Designing a minibinder against a polyhydroxyalkanoic acid system protein

The target is a polyhydroxyalkanoic acid system protein from Halieaceae, possibly a single domain of it. Its binding site is mostly helical, with neighbouring strand and loop residues. All structures and outcomes here are computed predictions, untested by experiment.

Target sequence: MSDIRLSRTHSLSSEEREVVMSALVEYLVETLNATVKRSTDRVTFRGKGYGGHVTLDAGTVEGSVRLGGMMKPLKGVISREIGKVLDNYLGAP

Starting binder, 89 residues: SKLEALIKALVAEFDKYTAKLDKANAAGDVAALKRTQDAFTPVAQRHAARYEELLGGDSEEDEEEAGNALSILDNLFQFHARMDIKANQ

A model of the two together, with the target as the first chain:
Amino acid sequence: MSDIRLSRTHSLSSEEREVVMSALVEYLVETLNATVKRSTDRVTFRGKGYGGHVTLDAGTVEGSVRLGGMMKPLKGVISREIGKVLDNYLGAP
Amino acid sequence: SKLEALIKALVAEFDKYTAKLDKANAAGDVAALKRTQDAFTPVAQRHAARYEELLGGDSEEDEEEAGNALSILDNLFQFHARMDIKANQ
């Protein structure tokens, strides 16, 4: 179903989660030029040749990205770069 | 296909240049980070320009897909470079 799936555990406070989600929205908009829809715990995004969501609740973050057919070779690069951003903001293992 | 070959070439350049960023970042070498940041876009654009030349306008959809791939990779690269530069300032 999705081409990229990312999951991390975390111990962020509610305030810290808001900072992380705001930073993720900024990254998606500024870097990937995505259209973004945001709710409290979830960001849904769509760009040219991709779409997906990120859910950040009290103990976990989960992300899912689907790529259009000709964008699939970018899977590894996109997964790696998104993972680096999440690790930077979550202090992940 | 020619589009697939272009995308693979762009990914290879991306990987090459992010390895350069990672090395410069590990060394705390801001000058190298900035040089690497500036070097990537022209390299990626040259690949896309050669592809467009070979295509000769035969497929608007393929040219659009090539542009999308280039835009995604360039944006990801520039953000990675900015993160590394900021971390060393």

The binder meets the target with helices 1 and 3. Each mutant is compared with the parent sequence, meaning the best design so far.

1. Problem: What does I7V do in helix 1? Solution: It is predicted to weaken binding. Valine still touches target Pro73, but binder Leu3 loses target Met70 and binder Met83 loses target Val85. Despite new contacts elsewhere, the shorter side chain may support the interface less well.

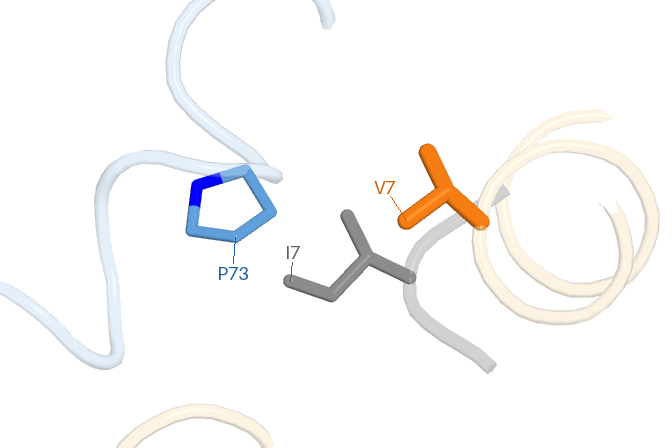
I7V near target Pro73, with the old binder overlaid on the new pose: old side chain gray, new orange, target residues blue. Each close-up shows one of several predicted models, with close polar atoms joined by dashes; the text counts only contacts that most of the models share.

2. Problem: How does D22W fare in helix 1? Solution: It comes out far behind in the prediction. Binder Asp22 forms a salt bridge with target Lys84, which bulky, neutral tryptophan cannot do. The mutant has no reliable pose, so the cause remains uncertain.

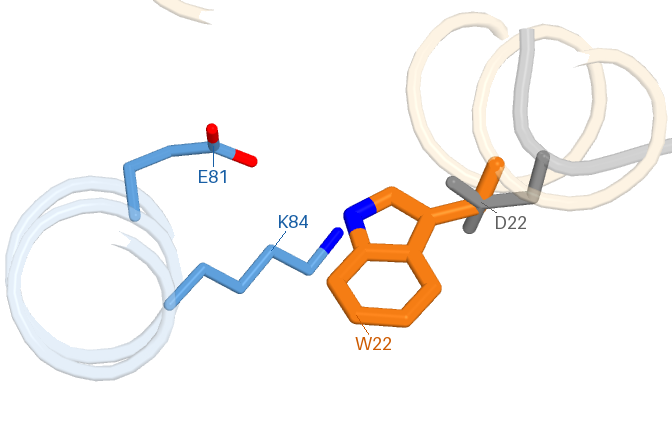
D22W overlaid on the parent's pose, near target Glu81 and Lys84.

3. Problem: What follows from H80R in helix 3? Solution: It is expected to enhance affinity and becomes the parent sequence. Histidine hydrogen-bonds to target Glu81, whereas arginine forms a salt bridge with it and reaches target Val85. The charge pairing probably outweighs repulsion from nearby target Lys84.

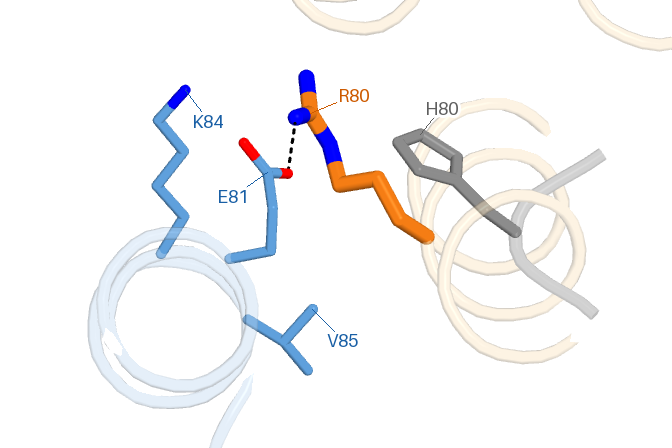
H80R with target Glu81, Lys84 and Val85.

4. Problem: What about L76Y in helix 3? Solution: This mutant is greatly inferior by the score. Leucine lies against target Ile78 and Glu81. Tyrosine hydrogen-bonds to Glu81 and reaches target Val85, but gives up Ile78, while binder Phe79 loses Val85. The larger ring may disrupt the nonpolar packing.

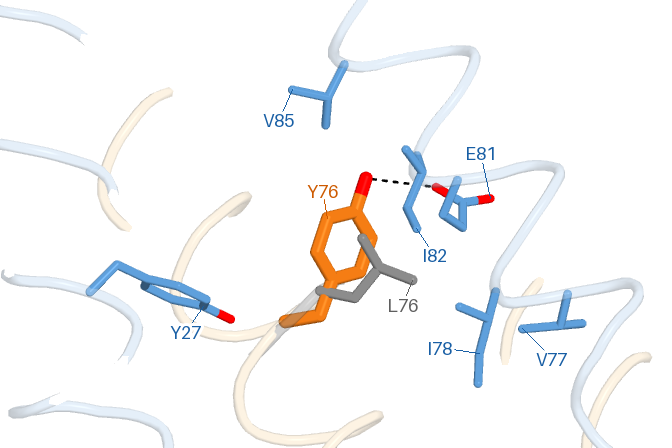
L76Y among target residues including Ile78, Glu81 and Val85.

5. Problem: How do I7Q+E64D act, in helices 1 and 3? Solution: Together they are predicted to weaken binding sharply. Binder Gln7 still meets target Pro73, though with a polar side chain. Binder Asp64 keeps the salt bridge to target Lys48 but loses glutamate's packing there. Either mutation could be responsible.

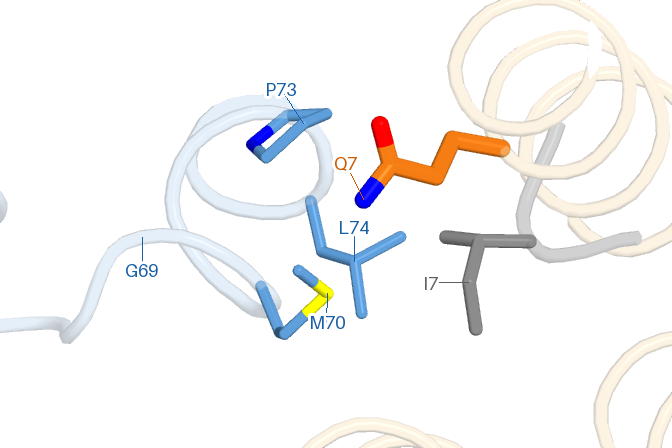
I7Q near target Met70, Pro73 and Leu74.

6. Problem: What is the effect of F79L in helix 3? Solution: A large reduction in affinity is expected. Both side chains touch target Val85, but binder Thr18 and Leu76 lose target Glu81. The broad aromatic ring may hold this region together better than leucine does.

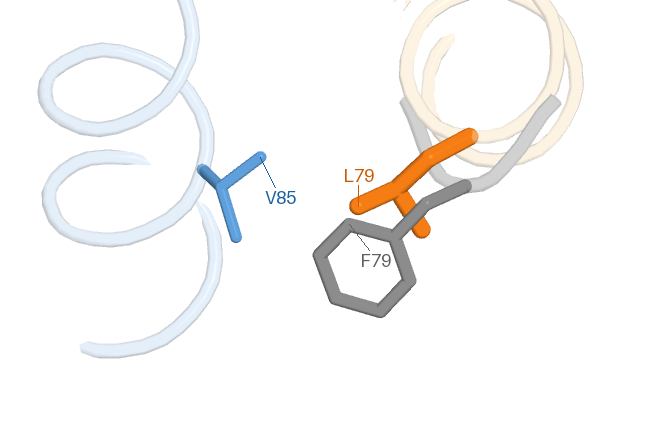
F79L beside target Val85.

7. Problem: Where does F79M+A87L, in helix 3, stand? Solution: The prediction puts it far behind. Binder Met79 trades target Val85 for Tyr27, while binder Leu87 touches target Tyr89 as alanine does. Losing the ring is again a plausible cause, although the two mutations are not separated.

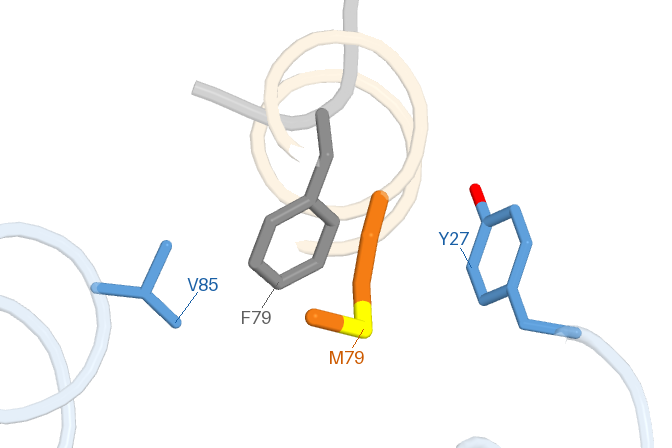
F79M with target Tyr27 and Val85.

8. Problem: What does L73W change in helix 3? Solution: The score is about level, and the parent sequence stays. Tryptophan rests against target Leu74 just as leucine does. The position seems to tolerate extra bulk without profiting from it.

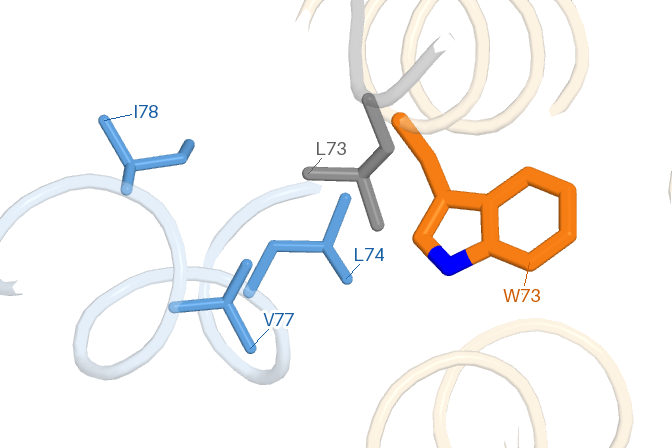
L73W near target Leu74, Val77 and Ile78.

9. Problem: How does N68F compare in helix 3? Solution: It is inferior by the score. Asparagine hydrogen-bonds to the backbone of target Lys48. Phenylalanine instead lies against target Lys48, Tyr50 and Met71, and binder Glu64 loses its packing with Lys48. The added nonpolar contact apparently does not repay the lost bond.

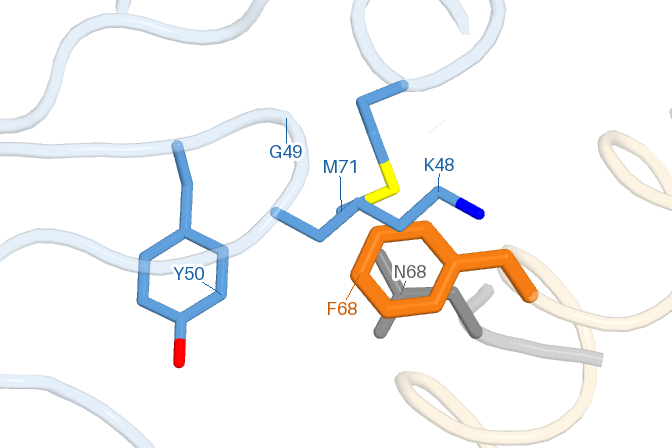
N68F with target Lys48, Tyr50 and Met71.

10. Problem: What comes of E4L+T36I, in helices 1 and 2? Solution: The pair is predicted to strengthen binding and is carried forward. Binder Glu4 only grazes target Met70, whereas leucine settles against both Met70 and Pro73, a nonpolar patch suited to it. Binder position 36 has no lasting target contact either way. That suggests E4L as the cause, but neither mutation is tested alone.

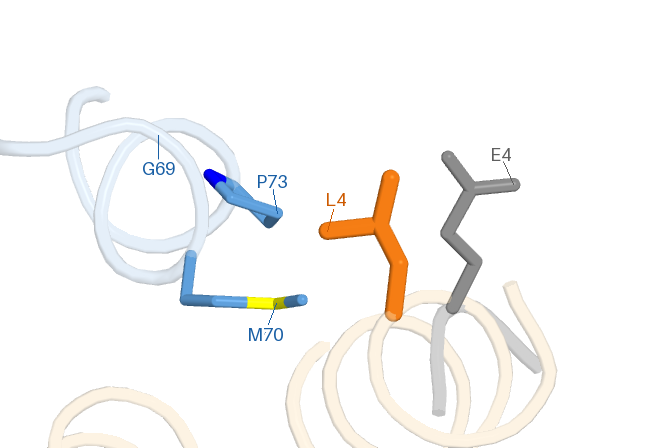
E4L with target Gly69, Met70 and Pro73.

11. Problem: What happens with I7T+N68Y, in helices 1 and 3? Solution: This mutant is expected to reduce affinity greatly. Binder Ile7 now covers target Met70 and Pro73, and threonine retains only Pro73. Binder Tyr68 touches target Lys48 but loses the backbone hydrogen bond and the contact with target Met71. Both changes echo earlier losses, though their shares are unknown.

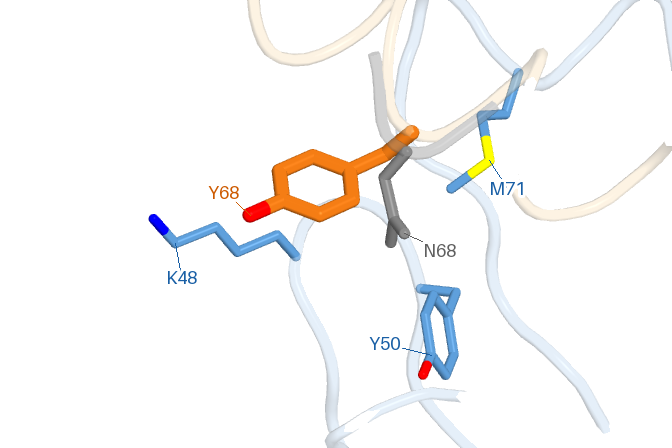
N68Y near target Lys48, Tyr50 and Met71.

12. Problem: How does D58E+F79P, in a loop and helix 3, fare? Solution: By the score it is far inferior. No dependable pose emerges. Binder Asp58 has no stable target contact in the parent sequence, while binder Phe79 touches target Val85. Proline removes that ring and tends to break helices, making it the likelier cause.

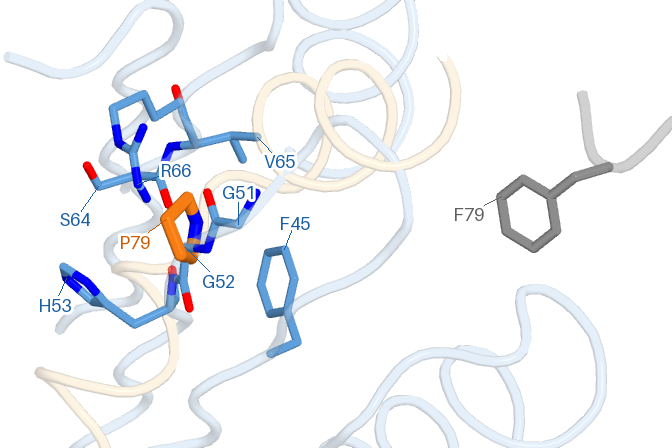
F79P overlaid on the parent's pose, with target residues including Phe45, His53 and Arg66.

13. Problem: What does D15F do in helix 1? Solution: Predicted binding is essentially unchanged, and the mutation is not kept. Aspartate's salt bridge with target Arg80 gives way to phenylalanine packing against target Val77 and Arg80. With other contacts also shifting, gains and losses seem to cancel.

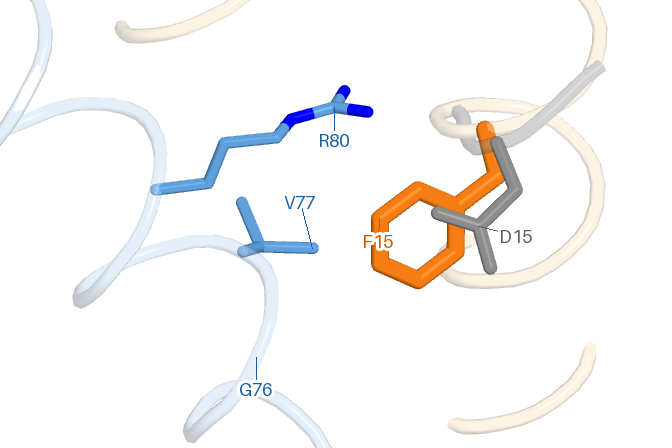
D15F with target Val77 and Arg80.

14. Problem: What follows from L4G+T18E in helix 1? Solution: Much weaker binding is predicted. Glycine at binder position 4 gives up target Met70 and Pro73. Binder Glu18 replaces threonine's hydrogen bond to target Arg80 with salt bridges to target Arg80 and Lys84, but sits near negatively charged target Glu81. Lost packing, repulsion or both may outweigh the new bridges.

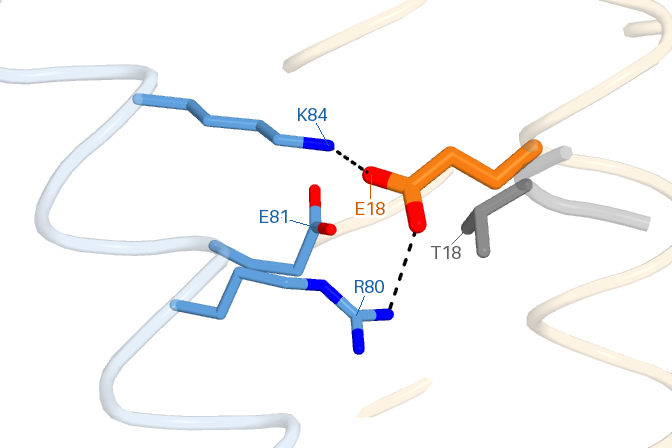
T18E with target Arg80, Glu81 and Lys84.

15. Problem: What is the effect of D74Y in helix 3? Solution: It comes out ahead in the prediction and becomes the parent sequence. Neither side chain touches the target consistently. Binder Asn68 and Ser71 gain hydrogen bonds to target Asn33, while binder Asp22 loses its bridge to target Lys84. The same shifts accompany D15F without benefit, so the contacts do not explain this gain.

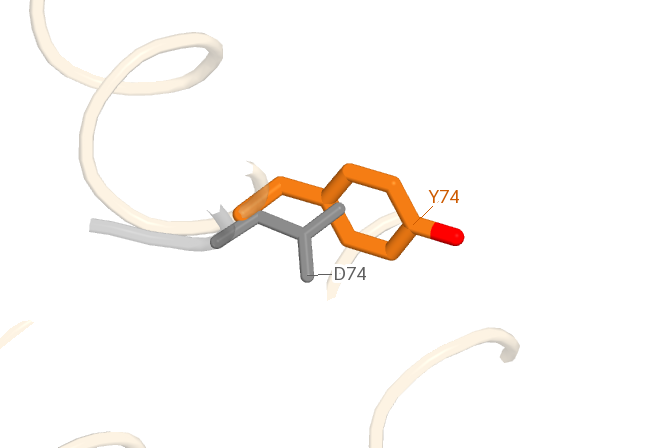
D74Y, with no target residue near enough to be drawn.

16. Problem: How does L4F compare in helix 1? Solution: Affinity is expected to fall. Phenylalanine touches target Met70 and Pro73 as leucine does, but binder Ala66 loses Met70 and binder Asn68 and Ser71 lose their bonds to target Asn33. The larger ring may nudge the binder into a less favorable position.

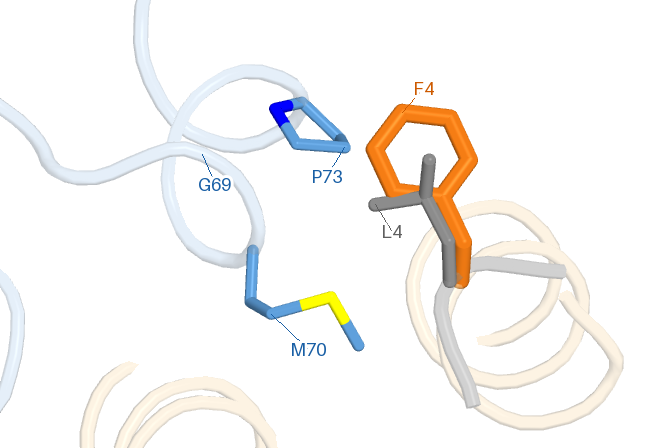
L4F with target Gly69, Met70 and Pro73.

The best design carries E4L+T36I+D74Y+H80R. It is far superior to the starting binder by the score, and its interface is predicted with confidence.

Final sequence: SKLLALIKALVAEFDKYTAKLDKANAAGDVAALKRIQDAFTPVAQRHAARYEELLGGDSEEDEEEAGNALSILYNLFQFRARMDIKANQ

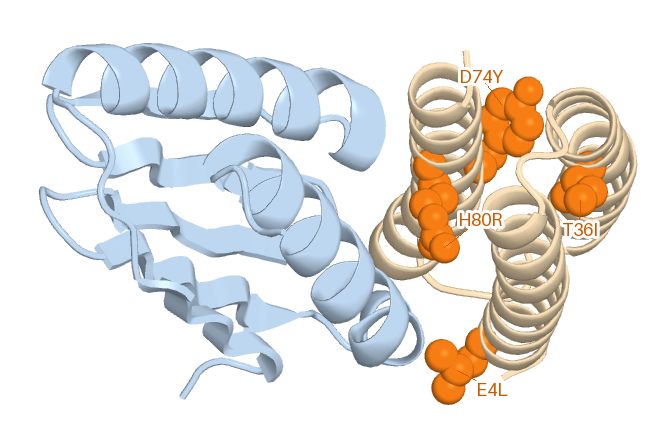
The final complex, with the target pale blue, the binder pale orange and side chains that differ from the start as orange spheres.

What does this target want from a binder? The predictions favor medium-sized aliphatic side chains, binder Leu4 and Ile7, over target Met70 and Pro73. Along helix 3, they favor leucine at position 76 and phenylalanine at 79, which in the final model meets target Tyr27, Glu30, Thr31 and Val85. Binder Ile72 and Leu73 cover target Leu74. The preferred polar partners are binder Arg80 for target Glu81 and binder Asn68 for the backbone of target Lys48. Tyrosine is favored at binder position 74 for unclear reasons, and positions 15 and 73 tolerate the aromatic residues tried.

On the binder, the predictions argue against smaller or polar residues at 7, glycine or phenylalanine at 4, rings at 68, tryptophan at 22, tyrosine at 76 and replacing Phe79, though some of this evidence comes from paired mutations.